# Antibody variants against a DUF3768 protein

A leucine sits in a surface loop of the target, a DUF3768 domain-containing protein from Alphaproteobacteria, where both chains of the starting antibody Fv met it. Nearby helices and strands add threonines, charged side chains and further nonpolar surface to the site. All structures and binding changes here came from computer modelling, and none was measured.

Target sequence: MSARIAELNDLLRTTFLTGRVVFTEGIRALPDDKREAVITAVRTFSAFTEGDDPYGEHDFGAFEIEEVGTVFWKIDYYDADYQYLSPDPAEPAVTRRVLTIMLAEEY

Starting design: VH: EVQLVQSGAEVKKPGASVKVSCKASGYTFKYYEYHWVRQAPGQGLEWIGGIFPNNGLAVYRRKFQGRVTMTADTSTSTVYMELSSLRSEDTAVYYCARLSLRFYFDVWGQGTLVTVSS VL: DVQVTQSPSSLSASVGDRVTITCRSSQSLDPLLNPFGLSWYLHKPGKAPQLLIYEGSNRASGVPDRFSGSGSGTDFTLTISSLQPEDFATYYCMQVEEMQLTFGQGTKVEIK

The predicted pose of the binder on its target:
């Protein structure tokens, strides 16, 4: 179950095409080169730790970008209407994934 | 400068498969998505799918799911699209394109004509 | 499914004319919910497509300033301020939406 969830999360995180992507105001305001560095770092992220990823779902990560600071990304699972949590995050047919990319201070 | 150079034209019979290559020149090949777009005679541009070479993960348009496979070889900076169970309506020019980090196609290959005829 | 509708589907114009092509998305391209915007491409028979406009209004490198893009929400416009002989082509918009990339059906511009 968590391996399937991690696969679905990795697909969204790396392609940006299998769910909704949200940039917070701090990310949108970055210079173009820094915002592109953030996008690259999210897509290539592999530093999952037991502290940050205790269930192996690959739904959260943090990294540093020079002159920007700490960036967080996370994936949340909603139902089809974005009203409640997904009834089954391992099932894409009933799940809407949202990847949010943010500055640590916007947490 | 970034260029995308595709393999040459192909003629295939219905039921066969075709594999088209797209070689990138430049740097940072693995950090961009590479997508395939086709145009059948008299038709508009149609997105097929894309691949992220860094981890080999691909997304396919639902219409092509099950018939298309995209792969990447980072050692040669080349992406491939294989389309199987070819039909006459798959006759088209197939383009590879680089998706920029801001999600527009900034570099295009020259196109590969695939003709499916009996 | 997200739909992207271009209009007109074709037009004829003379050299020097101002040409306007519209692209309408069935869903809003709100920057909060769609940070990547809409792009425009030029396509001539036998040639690769060519990027003209990205993120709604930015001209790609090397694109003449007679091309401009505008719009927001669901409605976007490509304008050619003074049509040149080399501008006869089919023009496509493309949007990024969750689950897919979507091209409009195209607008063929023919020179009279």
């Amino acid at each position: 179950m968590s391996a399937r969830i991690a696969e679905l999360n990795d697909l969204l995180r790396t392609t940006f095409l299998t769910g909704r992507v949200v940039f917070t105001e701090g990310i949108r305001a970055l210079p173009d080169d820094k915002r592109e560095a953030v996008i690259t770092a999210v897509r290539t992220f592999s530093a999952f730790t037991e502290g940050d990823d205790p269930y192996g779902e690959h739904d959260f990560g943090a990294f540093e970008i020079e002159e920007v600071g700490t960036v967080f990304w996370k994936i949340d699972y909603y139902d089809a209407d974005y009203q409640y949590l997904s009834p089954d995050p391992a099932e894409p047919a009933v799940t809407r994934r949202v990847l949010t990319i943010m500055l640590a201070e916007e947490y | 400068e970034v260029q995308l150079v595709q393999s040459g034209a192909e003629v295939k019979k219905p039921g066969a498969s075709v594999k088209v290559s797209c070689k990138a020149s430049g740097y940072t090949f693995k950090y961009y998505e590479y997508h395939w777009v086709r145009q059948a005679p008299g038709q508009g541009l149609e997105w097929i799918g894309g691949i992220f070479p860094n981890n080999g993960l691909a997304v396919y348009r639902r219409k092509f799911q099950g018939r298309v496979t995209m792969t990447a070889d980072t050692s040669t900076s080349t992406v491939y699209m294989e389309l199987s169970s070819l039909r006459s309506e798959d006759t088209a020019v197939y383009y590879c394109a680089r998706l920029s980090l801001r999600f527009y196609f900034d570099v295009w290959g020259q196109g590969t004509l695939v003709t499916v005829s009996s | 499914d997200v739909q992207v509708t271009q209009s007109p589907s074709s037009l004829s114009a003379s050299v020097g004319d101002r040409v306007t092509i519209t692209c309408r998305s069935s869903q809003s391209l709100d920057p909060l919910l769609n940070p990547f915007g809409l792009s425009w491409y030029l396509h001539k028979p036998g040639k690769a497509p060519q990027l003209l406009i990205y993120e709604g209004s930015n001209r790609a490198s090397g694109v003449p300033d007679r091309f401009s893009g505008s719009g927001s929400g669901t409605d976007f416009t490509l304008t050619i301020s003074s049509l040149q002989p080399e501008d006869f082509a089919t023009y496509y918009c493309m949007q990024v939406e969750e689950m897919q990339l979507t091209f409009g059906q195209g607008t063929k511009v023919e020179i009279k």

HC and LC mark residues of the binder's heavy and light chains, numbered sequentially along each chain rather than by an antibody scheme. Residues without either label belong to the target. Each candidate was made from, and compared with, the parent, meaning the best design up to that point.

## Candidate 1: LC Glu98Ala

In CDR-L3, LC Glu98 formed a salt bridge with Arg20 and a hydrogen bond to Tyr82. Shortening it to alanine was predicted to diminish binding.

The alanine made no steady contact. LC Leu33 also came off Arg20, and HC Asn55 lost its hydrogen bond to Thr14. The carboxylate probably anchored this part of the interface by satisfying two polar partners at once.

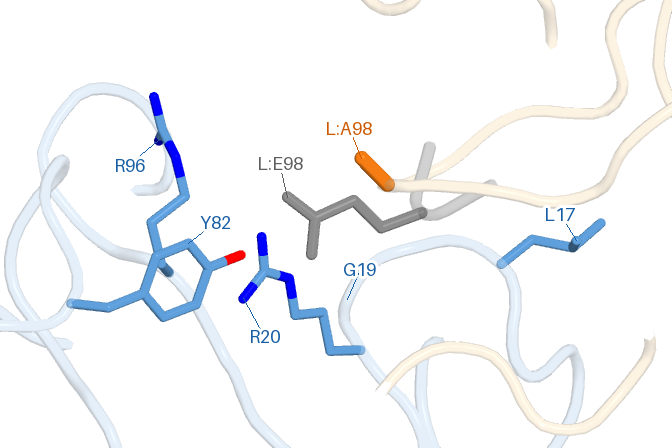
LC Glu98Ala near Arg20 and Tyr82, with the old side chain gray, the new one orange and target residues blue. Throughout, dashed lines are the polar contacts of just the one model drawn; the text counts only contacts that most of the models share.

## Candidate 2: HC Phe52Trp, LC Pro31Tyr

HC Phe52 in CDR-H2 rested against Thr14 and Arg43, while LC Pro31 in CDR-L1 had no steady partner. With both enlarged, the candidate ranked far worse.

The complex could not be modelled reliably. Tryptophan may have crowded the interface, or losing proline may have loosened CDR-L1.

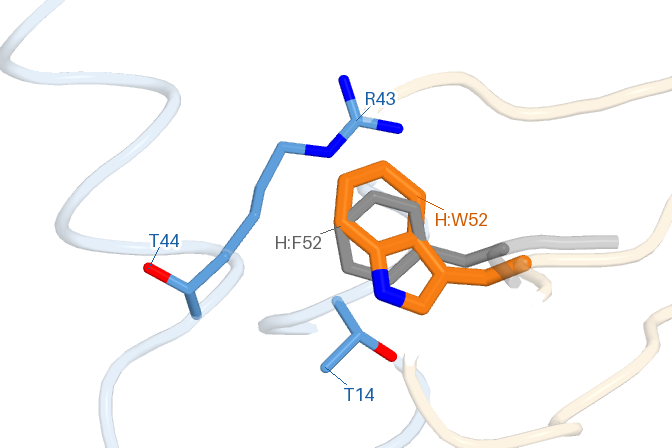
HC Phe52Trp beside Thr14, Arg43 and Thr44.

## Candidate 3: HC Glu33Trp, LC Leu32Arg, LC Met99Tyr

HC Glu33 in CDR-H1 lay against Thr15 and formed a salt bridge with Arg43. LC Leu32 grazed Val22, Phe23 and Arg28, and LC Met99 touched Thr18 while sharing a backbone hydrogen bond with Leu17. Predicted binding was greatly reduced.

No dependable binding geometry emerged. Three larger side chains may have been too much to accommodate, but none could be blamed individually.

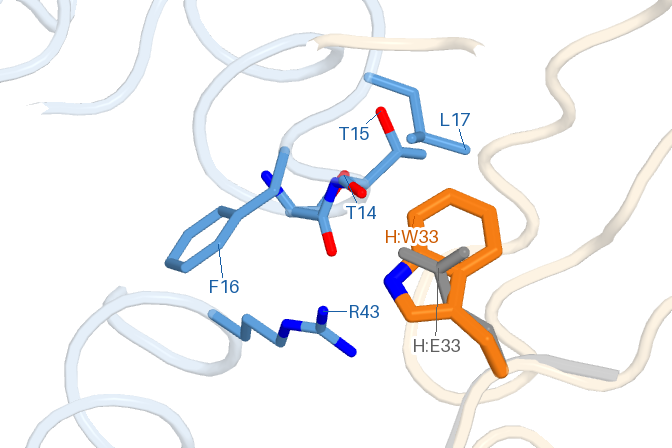
HC Glu33Trp near Thr15 and Arg43, with the variant overlaid on the parent's pose.

## Candidate 4: LC Phe36Val

The ring of LC Phe36, in CDR-L1, sat against Phe16 and Phe23. Valine in its place was expected to hurt binding severely.

The antibody's placement became uncertain after this single change. A short, branched side chain probably could not fill the space the ring had occupied.

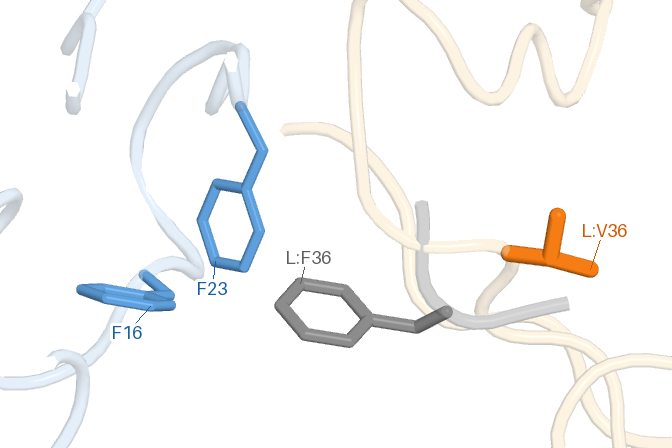
LC Phe36Val with Phe16 and Phe23.

## Candidate 5: HC Leu57Ile, LC Leu33Pro, LC Leu101Phe

HC Leu57 in CDR-H2 contacted Asp10 and Leu11, LC Leu33 in CDR-L1 met Arg20, and LC Leu101 in CDR-L3 met Leu17. Replacing all three was predicted to impair binding sharply.

There was no trustworthy pose from which to read contacts. Proline might have distorted CDR-L1, or phenylalanine might have crowded Leu17.

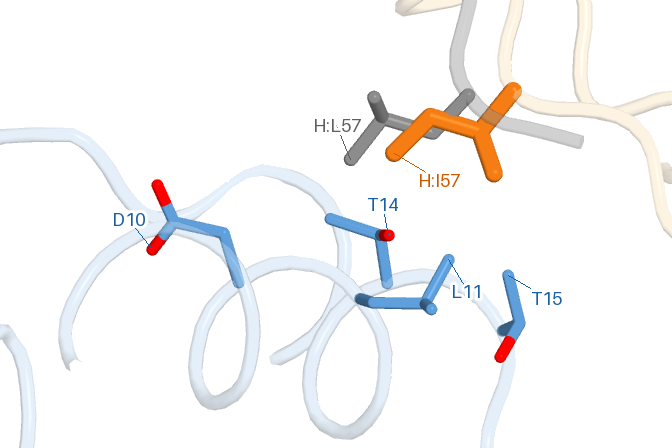
HC Leu57Ile near Asp10, Leu11 and Thr14.

## Candidate 6: LC Met99Gly

LC Met99 touched Thr18 and bonded to Leu17 backbone to backbone. Removing its side chain was predicted to boost binding, and this candidate became the parent.

Glycine kept the hydrogen bond and gave up the Thr18 contact. The backbone thus appeared to be the useful part, and glycine's flexibility may have let CDR-L3 settle against the target loop with less strain.

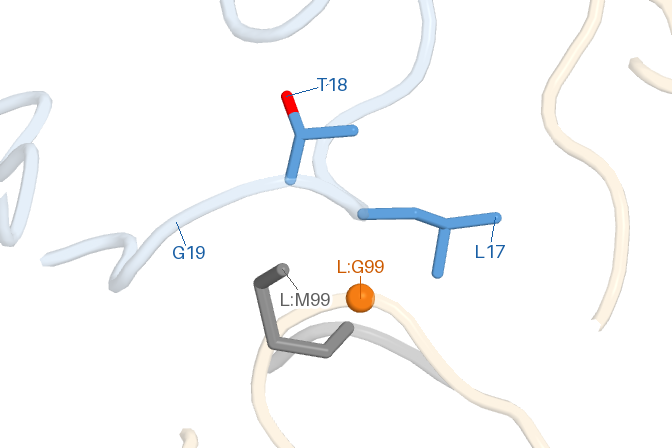
LC Met99Gly beside Leu17, Thr18 and Gly19.

## Candidate 7: LC Phe36His

In the new parent, LC Phe36 contacted Val21 as well as Phe16 and Phe23. The histidine variant ranked far worse.

Histidine held no steady contact, and HC Val59 lost Thr18. A flat ring was apparently not enough, perhaps because the smaller, more polar imidazole matched these nonpolar neighbors poorly.

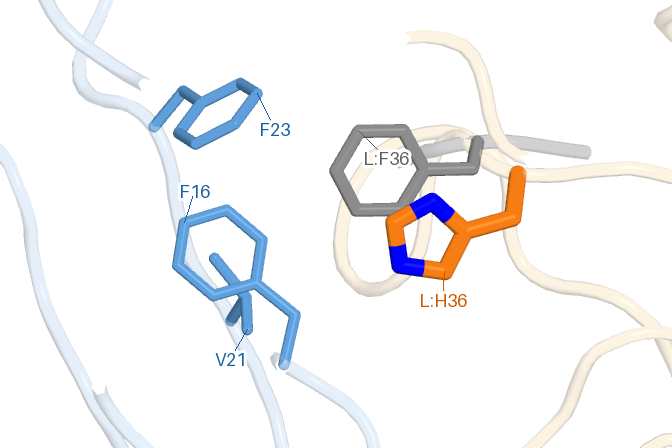
LC Phe36His with Phe16, Val21 and Phe23.

## Candidate 8: HC Glu33Leu, LC Phe36Tyr

HC Glu33 touched Thr15 and paired with the charge of Arg43, while LC Phe36 lay on Phe16, Val21 and Phe23. Together the changes were predicted to improve binding, and both were carried forward.

Leucine packed against Thr15 and Arg43 without the salt bridge. Tyrosine left Phe23, kept Phe16 and Val21, and added a hydrogen bond to the Phe16 backbone. HC Phe52 gained Thr44 and HC Leu57 gained Thr14, although HC Asn55 and HC Phe103 lost some packing. The salt bridge seemed dispensable, but the gain could not be assigned to either change.

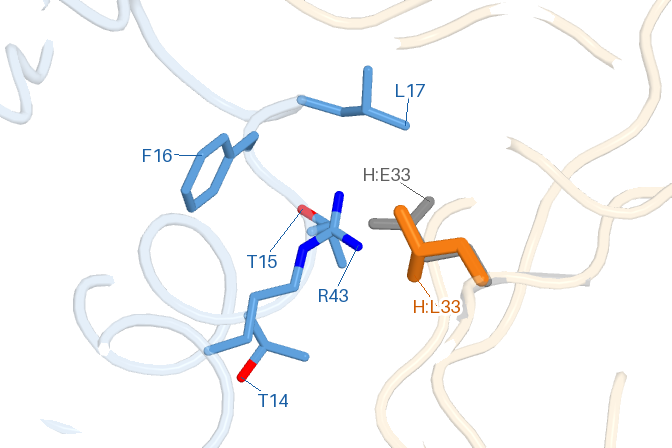
HC Glu33Leu near Thr15, Leu17 and Arg43.

## Candidate 9: HC Leu33Gly

The newly introduced HC Leu33 rested on Thr15 and Arg43. With glycine there, predicted binding was reduced.

Only a faint contact with Arg43 remained, and LC Leu101 lost Leu17. Unlike LC position 99, this position seemed to need a side chain to fill the space against the target.

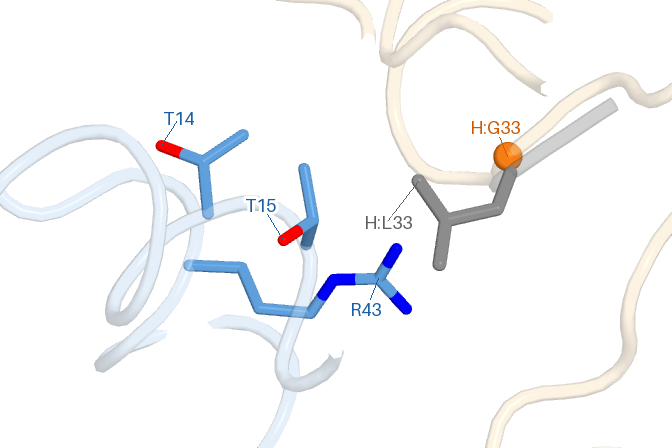
HC Leu33Gly beside Thr14, Thr15 and Arg43.

## Candidate 10: HC Asn54Gln, HC Leu57Phe, LC Leu32Tyr

HC Asn54 in CDR-H2 just reached Thr44, HC Leu57 covered Asp10, Leu11 and Thr14, and LC Leu32 leaned on Arg28. The combination was expected to hurt binding.

Glutamine packed against Thr44, which HC Phe52 lost. The new phenylalanine kept Asp10 and Leu11 but not Thr14, and tyrosine added Thr24. With contacts gained as well as lost, the interface offered no clear explanation.

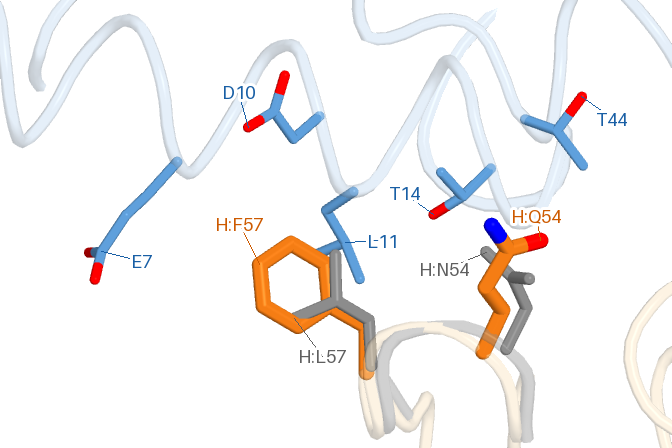
HC Leu57Phe and HC Asn54Gln with Asp10, Leu11, Thr14 and Thr44.

## Candidate 11: HC His35Val, HC Leu57Glu, LC Pro35Phe

HC His35 in CDR-H1 brushed Leu17, HC Leu57 spanned Asp10, Leu11 and Thr14, and LC Pro35 in CDR-L1 sat on Val21 and Phe23. This candidate ranked worse.

Valine had no steady contact, glutamate kept only Leu11, and phenylalanine met Phe23 and Arg35. The hydrogen bond from HC Asn55 to Thr14 also disappeared. Placing a carboxylate near Asp10 may have contributed to the decline.

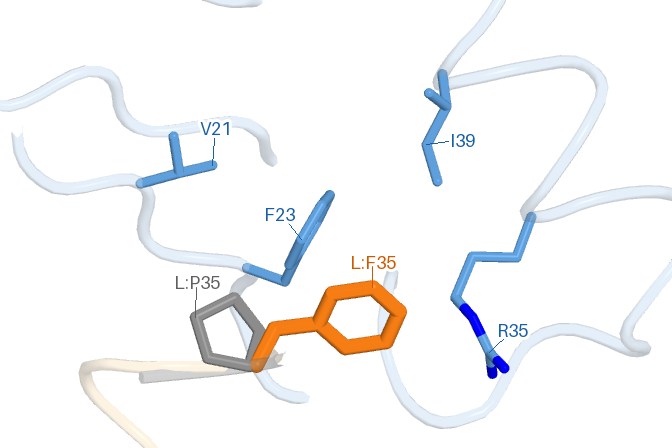
LC Pro35Phe among Val21, Phe23, Arg35 and Ile39.

## Candidate 12: LC Pro35Leu, LC Asn58Lys, LC Leu101Ile

LC Pro35 contacted Val21 and Phe23, LC Asn58 in CDR-L2 had no steady partner, and LC Leu101 touched Leu17. The three changes were expected to help binding, and all passed into the next parent.

Leucine only grazed Arg35, lysine found no lasting contact, and isoleucine kept Leu17. LC Tyr36 left Phe16 and now hydrogen-bonded to Arg35. In CDR-H3, HC Arg102 gained packing against Asp32 and no longer sat close to Arg35. Relief of that repulsion was a plausible benefit, though it could not be traced to one change.

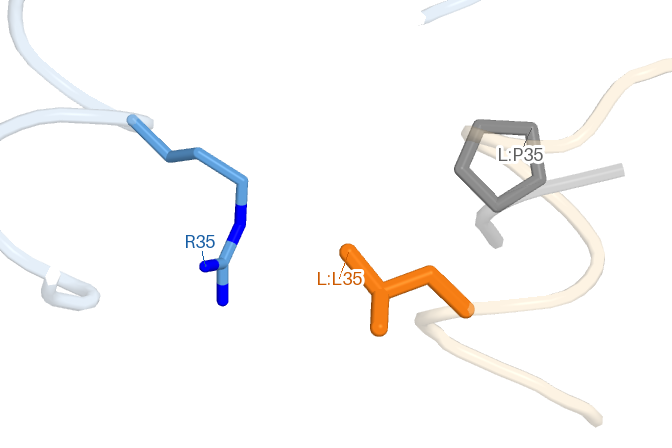
LC Pro35Leu near Arg35, with the earlier binder overlaid on the new pose.

## Candidate 13: HC Leu33Ile, LC Leu32Asp, LC Tyr36Arg

HC Leu33 lay against Thr15 and Arg43, LC Leu32 now touched Phe23, and LC Tyr36 bonded to Arg35. The set was predicted to diminish binding greatly.

Isoleucine preserved both contacts, but aspartate only skimmed the target and arginine had no steady partner. HC Arg102 was again near Arg35. The two new charges in CDR-L1 seemed the likelier cause, since one replaced nonpolar packing and the other replaced a partner of a positive residue.

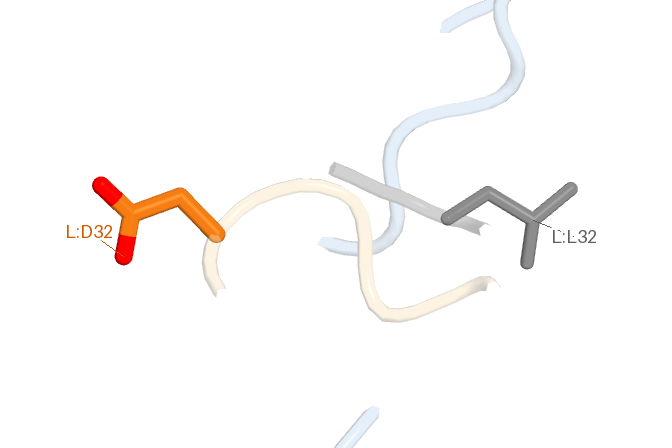
LC Leu32Asp, with the parent overlaid on the new pose and no target residue near enough to draw.

## Candidate 14: HC Leu33Val, HC Leu101Asp, LC Asp30Ile

HC Leu33 contacted Thr15 and Arg43, HC Leu101 in CDR-H3 rested on Glu36, and LC Asp30 in CDR-L1 brushed Arg20. Predicted binding was essentially unchanged, so the parent was kept.

The pose shifted. Aspartate formed a salt bridge with Arg35 and touched Ile39, and HC Tyr32 bonded to Glu36. Valine kept only Thr15, isoleucine remained marginal, and CDR-H2 lost packing. The new polar contacts may have roughly offset those losses.

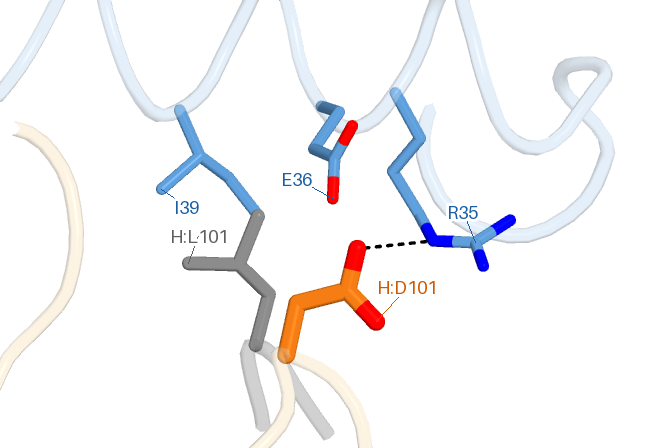
HC Leu101Asp near Arg35, Glu36 and Ile39, with the parent overlaid on the new pose.

## Candidate 15: HC Tyr31Glu, HC Phe52Leu, HC Ala58Pro

HC Tyr31 in CDR-H1 lay on Thr44, HC Phe52 covered Thr14, Arg43 and Thr44, and HC Ala58 in CDR-H2 just reached Leu11. The candidate ranked far worse.

Glutamate lost steady contact, leucine retained only Thr14, and proline still grazed Leu11. HC Leu57 also came off Asp10 and Thr14. Losing two aromatic faces probably mattered, although proline could also have strained the loop.

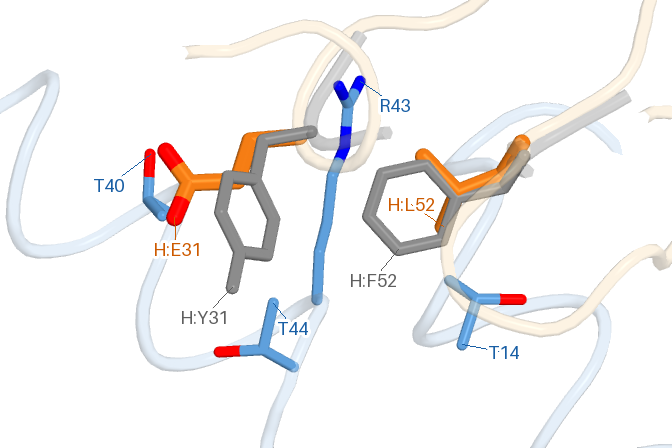
HC Phe52Leu and HC Tyr31Glu with Thr14, Thr40, Arg43 and Thr44.

## Candidate 16: HC Ala58Val

HC Ala58 made only glancing contact with Leu11. Valine there was predicted to impair binding.

The Leu11 contact stayed faint, while HC Arg102 came close to Arg35 again. Local contacts did not explain the result, so the extra bulk may have acted indirectly.

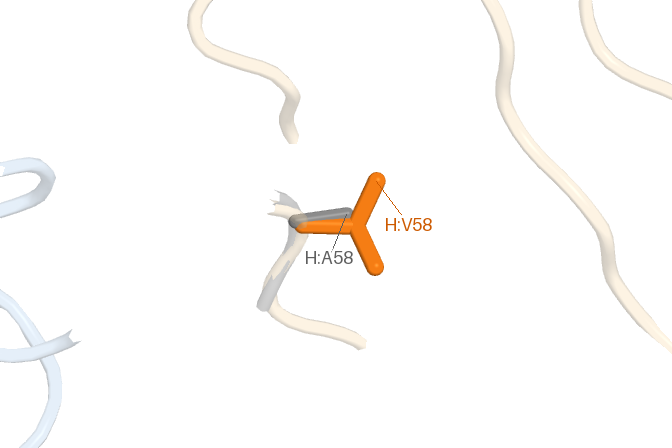
HC Ala58Val, with no target residue within drawing range.

## Candidate 17: HC Asn54Ser, HC Leu101Gln, LC Tyr36Arg

HC Asn54 skimmed Thr44, HC Leu101 touched Glu36, and LC Tyr36 hydrogen-bonded to Arg35. Predicted binding was sharply reduced.

Glutamine met Ile39 and bonded to Thr40, but neither serine nor arginine held a contact, and HC Arg102 again neared Arg35. Both candidates carrying LC Tyr36Arg fared badly, which suggested that positive charge was unwelcome there, though that change was never tried alone.

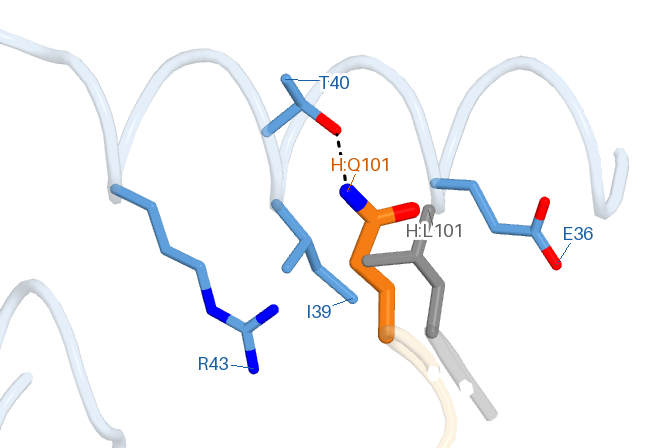
HC Leu101Gln beside Glu36, Ile39 and Thr40.

## Candidate 18: HC Val59Gln, LC Pro31Leu, LC Glu98Thr

HC Val59 in CDR-H2 sat on Thr15 and Leu17, and LC Pro31 on Val22. LC Glu98 touched Gly19 and held its bonds to Arg20 and Tyr82. The changes were expected to hurt binding substantially.

Glutamine met Thr18 instead, leucine only brushed Arg20, and threonine kept just Gly19. Losing the carboxylate probably contributed, as in candidate 1, and the lost nonpolar packing may have added to the cost.

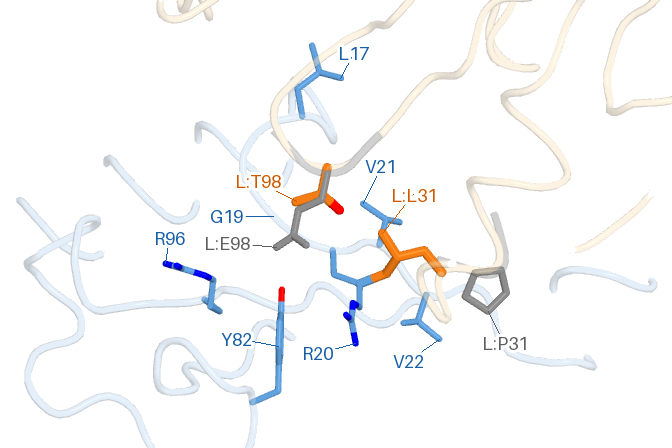
LC Glu98Thr and LC Pro31Leu with Gly19, Arg20, Val22 and Tyr82.

## The final design

Candidate 12 was the best design overall and ranked far better than the start, with a confidently predicted interface. It carried HC Glu33Leu and the LC changes Pro35Leu, Phe36Tyr, Asn58Lys, Met99Gly and Leu101Ile.

Final sequence: VH: EVQLVQSGAEVKKPGASVKVSCKASGYTFKYYLYHWVRQAPGQGLEWIGGIFPNNGLAVYRRKFQGRVTMTADTSTSTVYMELSSLRSEDTAVYYCARLSLRFYFDVWGQGTLVTVSS VL: DVQVTQSPSSLSASVGDRVTITCRSSQSLDPLLNLYGLSWYLHKPGKAPQLLIYEGSKRASGVPDRFSGSGSGTDFTLTISSLQPEDFATYYCMQVEEGQITFGQGTKVEIK

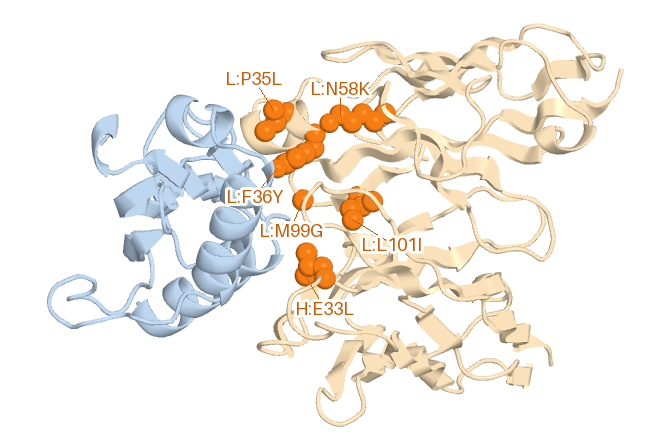
The final complex, with the target pale blue, the binder pale orange and side chains that differ from the start as orange spheres.

## What this target wants from a binder

Around the Leu17 loop, the predictions favored glutamate at LC 98 for Arg20 and Tyr82, glycine at LC 99 bonding to the Leu17 backbone, and aliphatic side chains at LC 101 and HC 59.

Along the helices, they favored mostly nonpolar packing: leucine at HC 33 against Thr15 and Arg43, tyrosine at HC 31 and phenylalanine at HC 52 near Thr44, and leucine at HC 57 over Leu11, followed by a small alanine. The best model paired HC Arg102 with Asp32 and Glu36, clear of Arg35. At LC 36, phenylalanine or tyrosine was preferred.

Single changes argued against valine or histidine at LC 36, alanine at LC 98, glycine at HC 33 and valine at HC 58. Arginine at LC 36, glutamate at HC 57 and tryptophan at HC 33 or HC 52 also looked unfavorable in the predictions, though each was seen only alongside other changes.